# Shaping a minibinder to a bacterial cupin

The target is a bacterial cupin, a protein whose fold is a small β-barrel.

Target sequence: MDATSTIFEDNDRVRVTEWRFEPGEETGWHRHELDYTVVPISTGTLTIVDRSGTETLNHMSDGIPYFRYAGAEHNVINRSDSELAFIEIEII

The starting design is a helical minibinder of 94 residues.

Starting sequence: MKKKKKKKGDLTEEERMAEFRAGLIEWMGQLFQSPLFQEFLRENPDLQPEYENFKRELEEFDENLDEEDFSEMLRGFAAILLAYLRWKRKKKKS

Structure prediction before any mutation:
Amino acid sequence: MDATSTIFEDNDRVRVTEWRFEPGEETGWHRHELDYTVVPISTGTLTIVDRSGTETLNHMSDGIPYFRYAGAEHNVINRSDSELAFIEIEII
Amino acid sequence: MKKKKKKKGDLTEEERMAEFRAGLIEWMGQLFQSPLFQEFLRENPDLQPEYENFKRELEEFDENLDEEDFSEMLRGFAAILLAYLRWKRKKKKS
Repeated sequence: MDATSTIFEDNDRVRVTEWRFEPGEETGWHRHELDYTVVPISTGTLTIVDRSGTETLNHMSDGIPYFRYAGAEHNVINRSDSELAFIEIEII
Repeated sequence: MKKKKKKKGDLTEEERMAEFRAGLIEWMGQLFQSPLFQEFLRENPDLQPEYENFKRELEEFDENLDEEDFSEMLRGFAAILLAYLRWKRKKKKS
């Protein structure tokens, strides 16, 4: 089951996307081509599955942003029992 | 011929983050100036004081803001941004 994405801005300077995950939903495989910041709008833990199949846990805290460099290639999965959501801001 | 190294992409993490923060602040200004966002403010007057306070804080932004201060500012922006995005979604339904 695929997570819901909503694009709020997509131009030559910025891309702003909301990601919303019901329990069990996932982004699917993707590669981040741009540096980005995540602004969590819920608190909880996402499971990150990389190309080797290694799983890591990424804990989000509501309102505490974090930055990531471009280059990650992974699938992001909500294996918790709560809806999780965040805003992803990519600067070009 | 040797291609240029991607030195900007290999800058220190702090330098990459600072560059990202500057771009984010620029985008915030563009968003706040947009006609759709201004319509959002007119339709949600209860948010006007919070927006004006945040806009004043944003104009006082020192590009050397430490991570804790930037995170606090971003949390304030997130509140405004989320209210705007929720309003925008409802607007499309009508």

The site on the target consists mostly of β-strands, with hydrophobic residues such as F8, V39, F67, I87, I89 and I91. The neighbouring loops present R13, D35, I41, the stretch from D62 to P65, and Y69. The binder faces this surface with helices 1 and 4.

All structures and binding changes here are computed, and none is measured in the laboratory. Each variant is made from, and compared with, the best design so far, called the template. Replacements always refer to binder residues.

## 1. R16→F/L85→M

R16→F/L85→M is predicted to make the binder far inferior to the template. In the template, R16 forms a salt bridge with target D35 and rests on Y69, while L85 lies against target F8 and I87. Phenylalanine cannot supply that charge, but the variant has no reliable docked position, so its contacts cannot be examined.

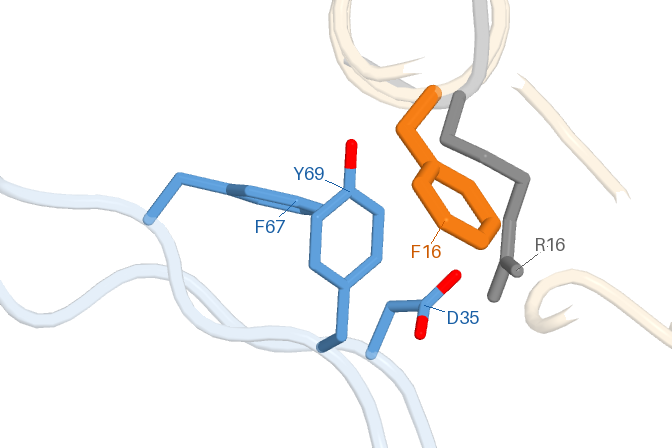
R16→F near target D35, F67 and Y69, with the variant laid onto the earlier design's pose; the old side chain is gray, the new one orange and target residues blue. Here and below, any dashes link polar atoms that lie close in one sampled model; the text follows the consensus of the predictions, so the two can differ.

## 2. L82→K

The L82→K form is expected to grip the target more tightly. On helix 4, leucine only grazes target I41 and I87. Lysine lies along I41 and reaches D62 to form a salt bridge, so it appears to suit a spot where a hydrophobic patch meets an acidic loop. This variant becomes the template.

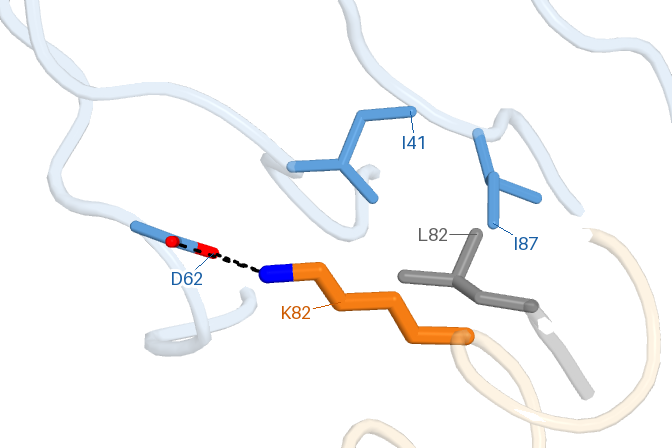
L82→K with target I41, D62 and I87.

## 3. R16→N/F20→Y/E26→A/L74→F

With R16→N/F20→Y/E26→A/L74→F, modelled binding is looser. Y20 adds hydrogen bonds to target T37 and the I89 backbone, and F74 extends the old contact with target P65 to T37 and V39. However, N16 and A26 give up salt bridges to target D35 and R13, losses that may outweigh those gains. The template stays.

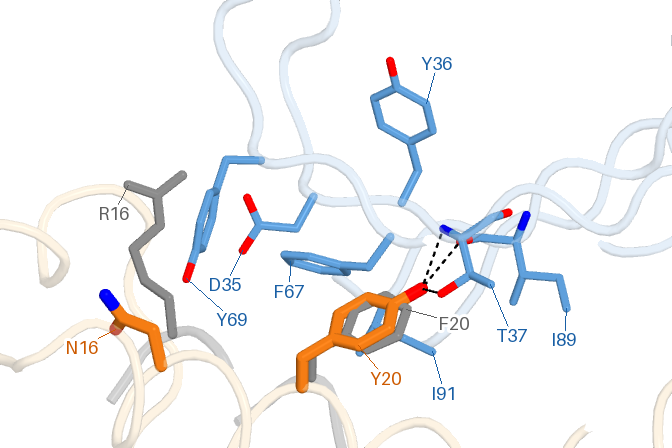
F20→Y and R16→N with target D35, Y36, T37, F67, Y69, I89 and I91.

## 4. A78→G/L85→F

Introducing A78→G/L85→F is predicted to lower binding. Glycine all but loses alanine's contact with target V39 and may also loosen helix 4. F85 retains target F8 and I87 and adds V16, yet the pair as a whole brings no benefit and is set aside.

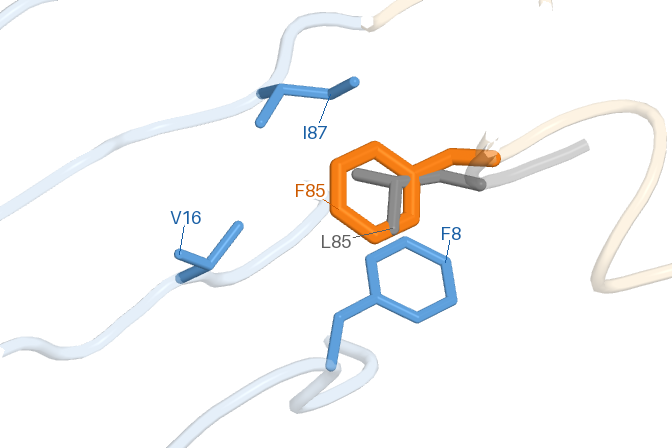
L85→F with target F8, V16 and I87.

## 5. E13→D

E13→D probably leaves modelled binding about as tight as before. Both side chains on helix 1 rest against target Y69, and the shorter aspartate also shows a hydrogen bond involving the backbone. The length of this acidic residue seems to matter little, and the template keeps E13.

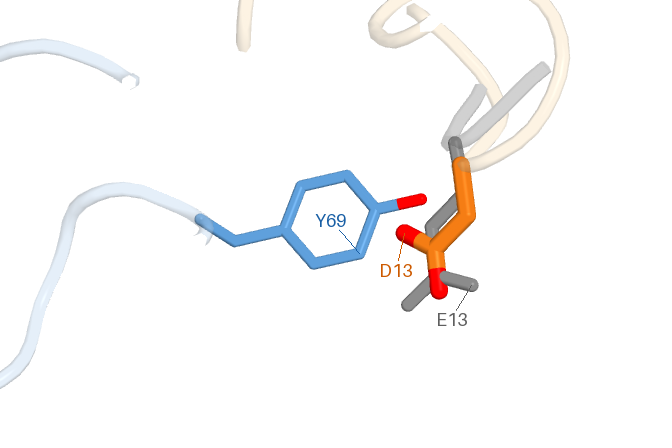
E13→D with target Y69.

## 6. K5→R/M17→Q/A78→R/K82→Q

Predicted binding for K5→R/M17→Q/A78→R/K82→Q falls below that of the template. Loop position 5 makes no lasting contact with either side chain, and Q17 lies on target F67 as methionine does. Q82 keeps target I41 but loses the salt bridge to D62, which R78 takes over. Moving the charge may be a poor exchange, though four replacements obscure the cause. None is kept.

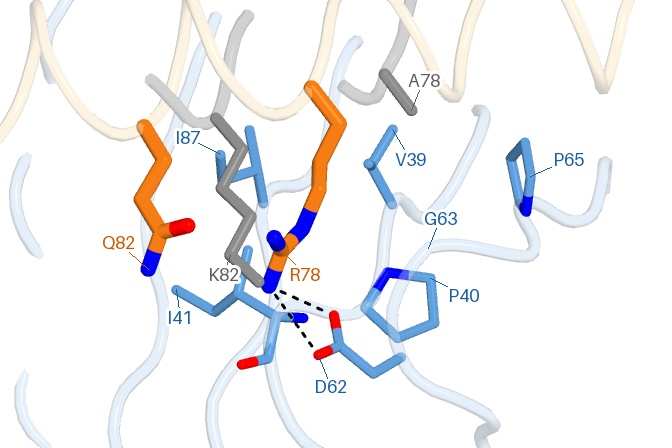
A78→R and K82→Q with target V39, I41, D62, G63 and P65.

## 7. K82→F

K82→F presumably makes the binder inferior to the template in computed affinity. Phenylalanine covers more hydrophobic surface, touching target V39, I41 and I87, but cannot pair with D62. This single replacement suggests that the salt bridge is worth more than extra packing here. Lysine stays.

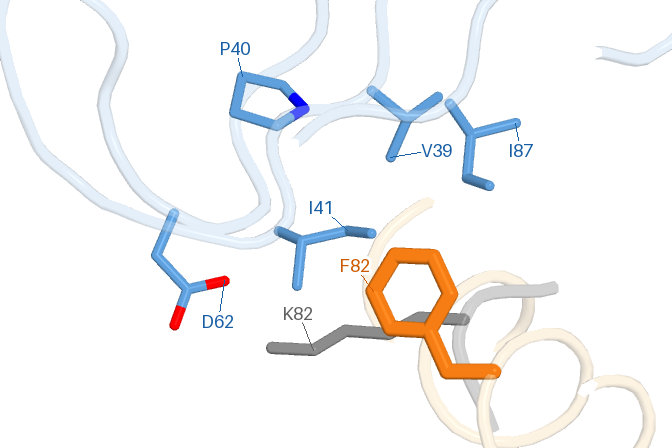
K82→F with target V39, I41, D62 and I87.

## 8. K8→R/F20→H

The K8→R/F20→H form is predicted to hold the target more tightly. In the binder's opening loop, R8 trades lysine's hydrogen bond to the target I91 backbone for one to the E33 backbone, plus a salt bridge with D35. On helix 1, H20 loses phenylalanine's contact with target D35 but keeps Y36, F67 and I91 and hydrogen-bonds to T37. A polar ring plausibly suits this partly polar spot. Binder L24 also settles against target I91. Both replacements enter the template.

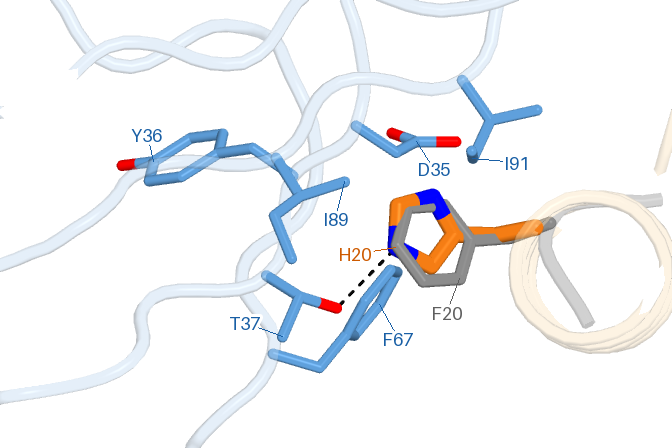
F20→H with target D35, Y36, T37, F67, I89 and I91.

## 9. L24→M/R89→K

With L24→M/R89→K, the binder is expected to bind much like the template. M24 adds target T37 to leucine's contacts with I89 and I91. K89 reproduces arginine's arrangement, lying on target F8 and pairing with E18 near the like charge of R20. Both replacements largely preserve the local chemistry, and the template is unchanged.

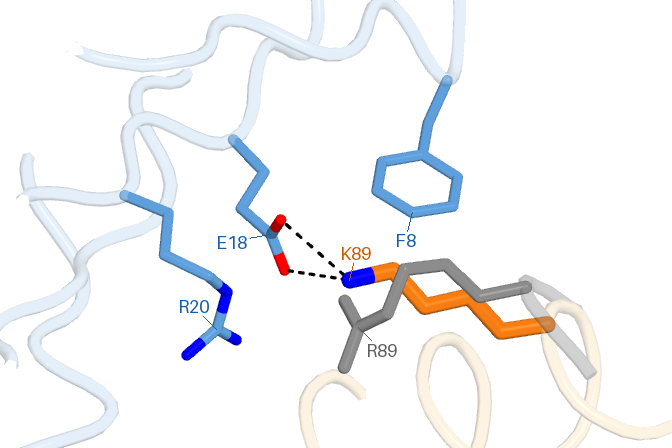
R89→K with target F8, E18 and R20.

## 10. E26→W/R75→M/K82→F/R89→N

Introducing E26→W/R75→M/K82→F/R89→N sharply lowers predicted binding. M75 still lies against target I64 and P65, but W26, F82 and N89 forfeit salt bridges to target R13, D62 and E18, respectively. Binder K88 also loses its hydrogen bond to the target F8 backbone. K82→F is unfavorable even alone, and the other losses may compound it. The variant is dropped.

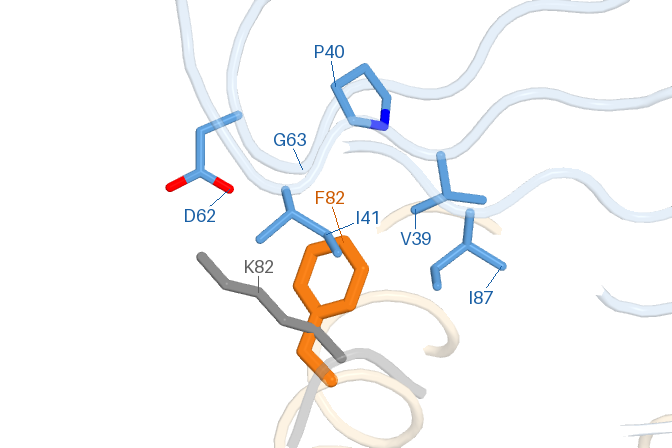
K82→F with target V39, P40, I41 and D62.

## 11. R16→K/L85→Q

R16→K/L85→Q leaves the binder gripping far less tightly in the model. Lysine keeps the positive charge but scarcely reaches target D35, and the salt bridge disappears. Glutamine still touches target F8 and I87, placing a polar amide on a hydrophobic patch. Either change could be costly, and neither is carried forward.

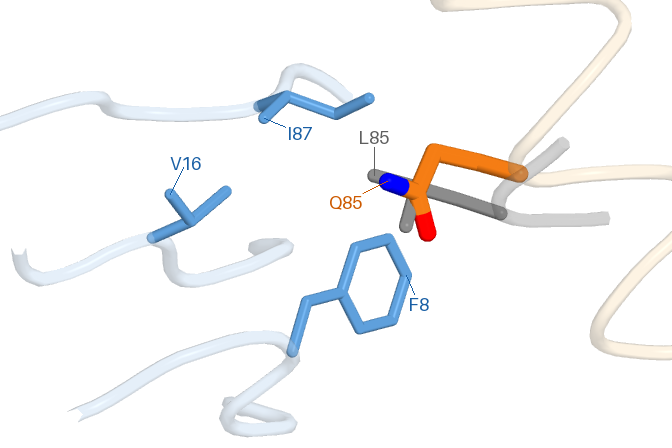
L85→Q with target F8, V16 and I87.

## 12. L81→M

Computed binding for L81→M is weaker than for the template. Leucine, on helix 4, only brushes target I87 and I89, whereas methionine sits more firmly against I87. These contacts do not explain the decline. Leucine is retained.

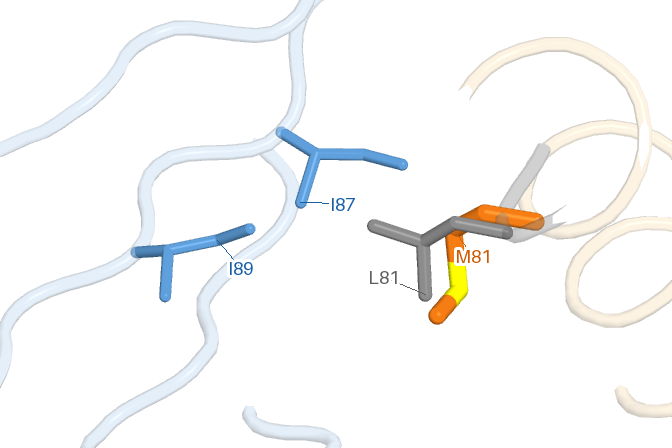
L81→M with target I87 and I89.

## 13. R8→P/E14→D

In predicted binding, R8→P/E14→D puts the binder on par with the template. Proline abandons arginine's links to target E33 and D35, and D14 loses a marginal touch on target Y69. The loop contacts therefore appear dispensable, hinting that H20 matters more than R8 in variant 8. The template stays.

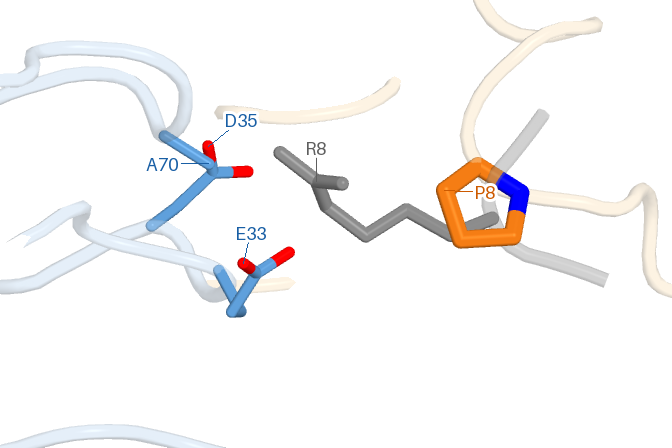
R8→P with target E33, D35 and A70.

## 14. E13→L/M17→E/L24→M/K92→R

The E13→L/M17→E/L24→M/K92→R form is expected to grip the target more firmly. L13 gives up a backbone hydrogen bond but offers a hydrophobic face to target Y69. E17 keeps methionine's contact with target F67 and adds both packing and a hydrogen bond to Y69. M24 again reaches target T37, while R92, previously out of contact, just grazes target I7. A better fit around Y69 is a plausible cause, although no replacement is tested alone. All four enter the template.

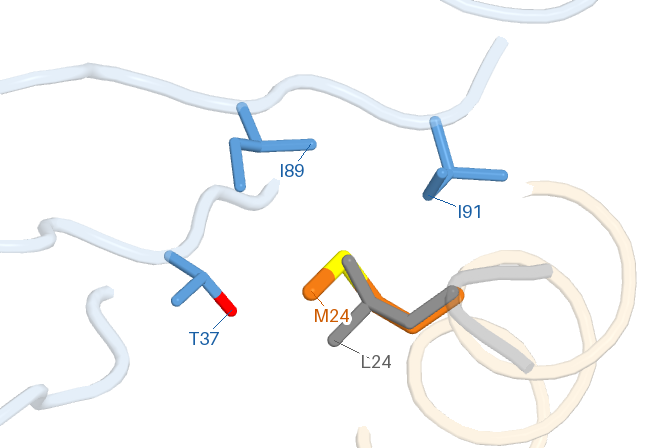
L24→M with target T37, I89 and I91.

## 15. M24→V/A78→F

With M24→V/A78→F, predicted binding is much looser. The shorter valine keeps target I91 but loses T37 and I89. F78 lies on target V39 and P65 in place of alanine's contact with G63. Binder W27 and L81 lose their packing on target I89 and I87, and binder K82 loses a backbone hydrogen bond with target I41. This spread of losses suggests that the helices sit less snugly. The variant is discarded.

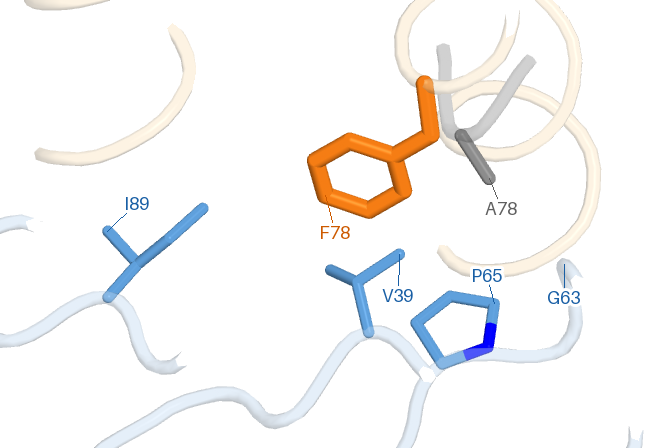
A78→F with target V39, G63, P65 and I89.

## 16. R75→E/R89→K

Introducing R75→E/R89→K should leave computed binding intact. Position 75 rests on target I64 with either charge, so its charge seems unimportant. K89 exchanges arginine's hydrogen bond to target T6 for contact with F8 and preserves the salt bridge to E18. The template keeps both arginines.

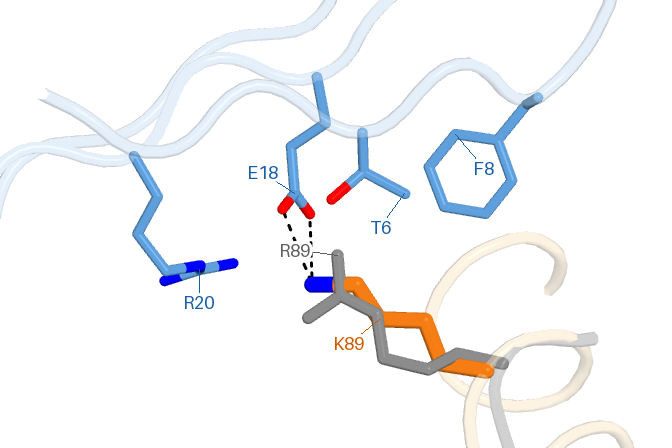
R89→K with target T6, F8, E18 and R20.

## 17. A78→N/R89→V

A78→N/R89→V probably weakens binding, according to the prediction. N78 adds contacts with target V39 and P65 and a hydrogen bond to the G63 backbone, but binder K82 loses its hydrogen bond to target I41. V89 touches target F8 while giving up T6 and the E18 salt bridge. Crowding at 78, lost charge at 89, or both may be responsible. The template stands.

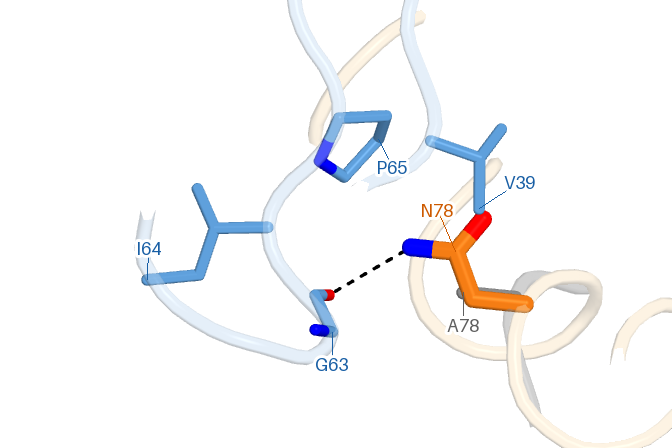
A78→N with target V39, G63, I64 and P65.

## The resulting design

Variant 14 is the best overall. It carries K8→R/E13→L/M17→E/F20→H/L24→M/L82→K/K92→R, has a confidently modelled interface, and is predicted to bind far better than the starting design.

Final sequence: MKKKKKKRGDLTLEEREAEHRAGMIEWMGQLFQSPLFQEFLRENPDLQPEYENFKRELEEFDENLDEEDFSEMLRGFAAILKAYLRWKRKKRKS

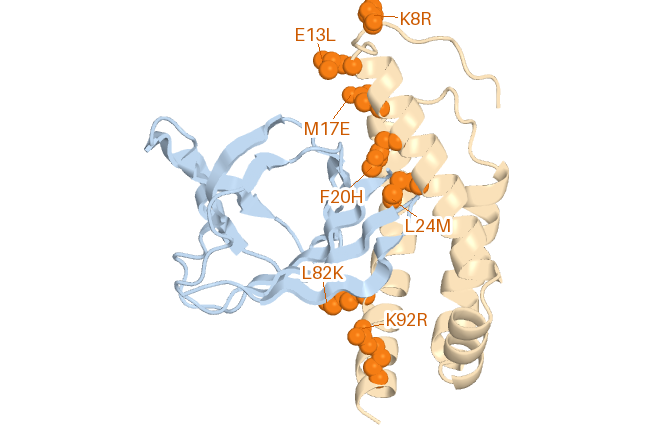
The final complex, with the target pale blue, the binder pale orange and side chains that differ from the start as orange spheres.

## What the target asks of a binder

The predictions favor a hydrophobic centre bordered by matched charges. On helix 1, binder M24 and W27 together cover target V14, V16, I89 and I91. Binder H20 offers a ring that can hydrogen-bond to target T37, and binder L13 and E17 meet target Y69. On helix 4, the favored residues are leucines at 81 and 85, over target V39, I87 and F8, and a small alanine at 78.

Around this centre, the clearest preference is for binder K82 opposite target D62. The predictions also favor binder R16 opposite target D35, binder E26 opposite target R13, and arginine or lysine at binder position 89 opposite target E18, although this evidence comes from combined replacements. Binder positions 8, 14 and 75 appear tolerant.

The changes to avoid are those that trade these salt bridges for packing, shorten the side chain at 24, or disturb A78, L81 and L85. Extra contacts alone do not reliably improve predicted binding to this target.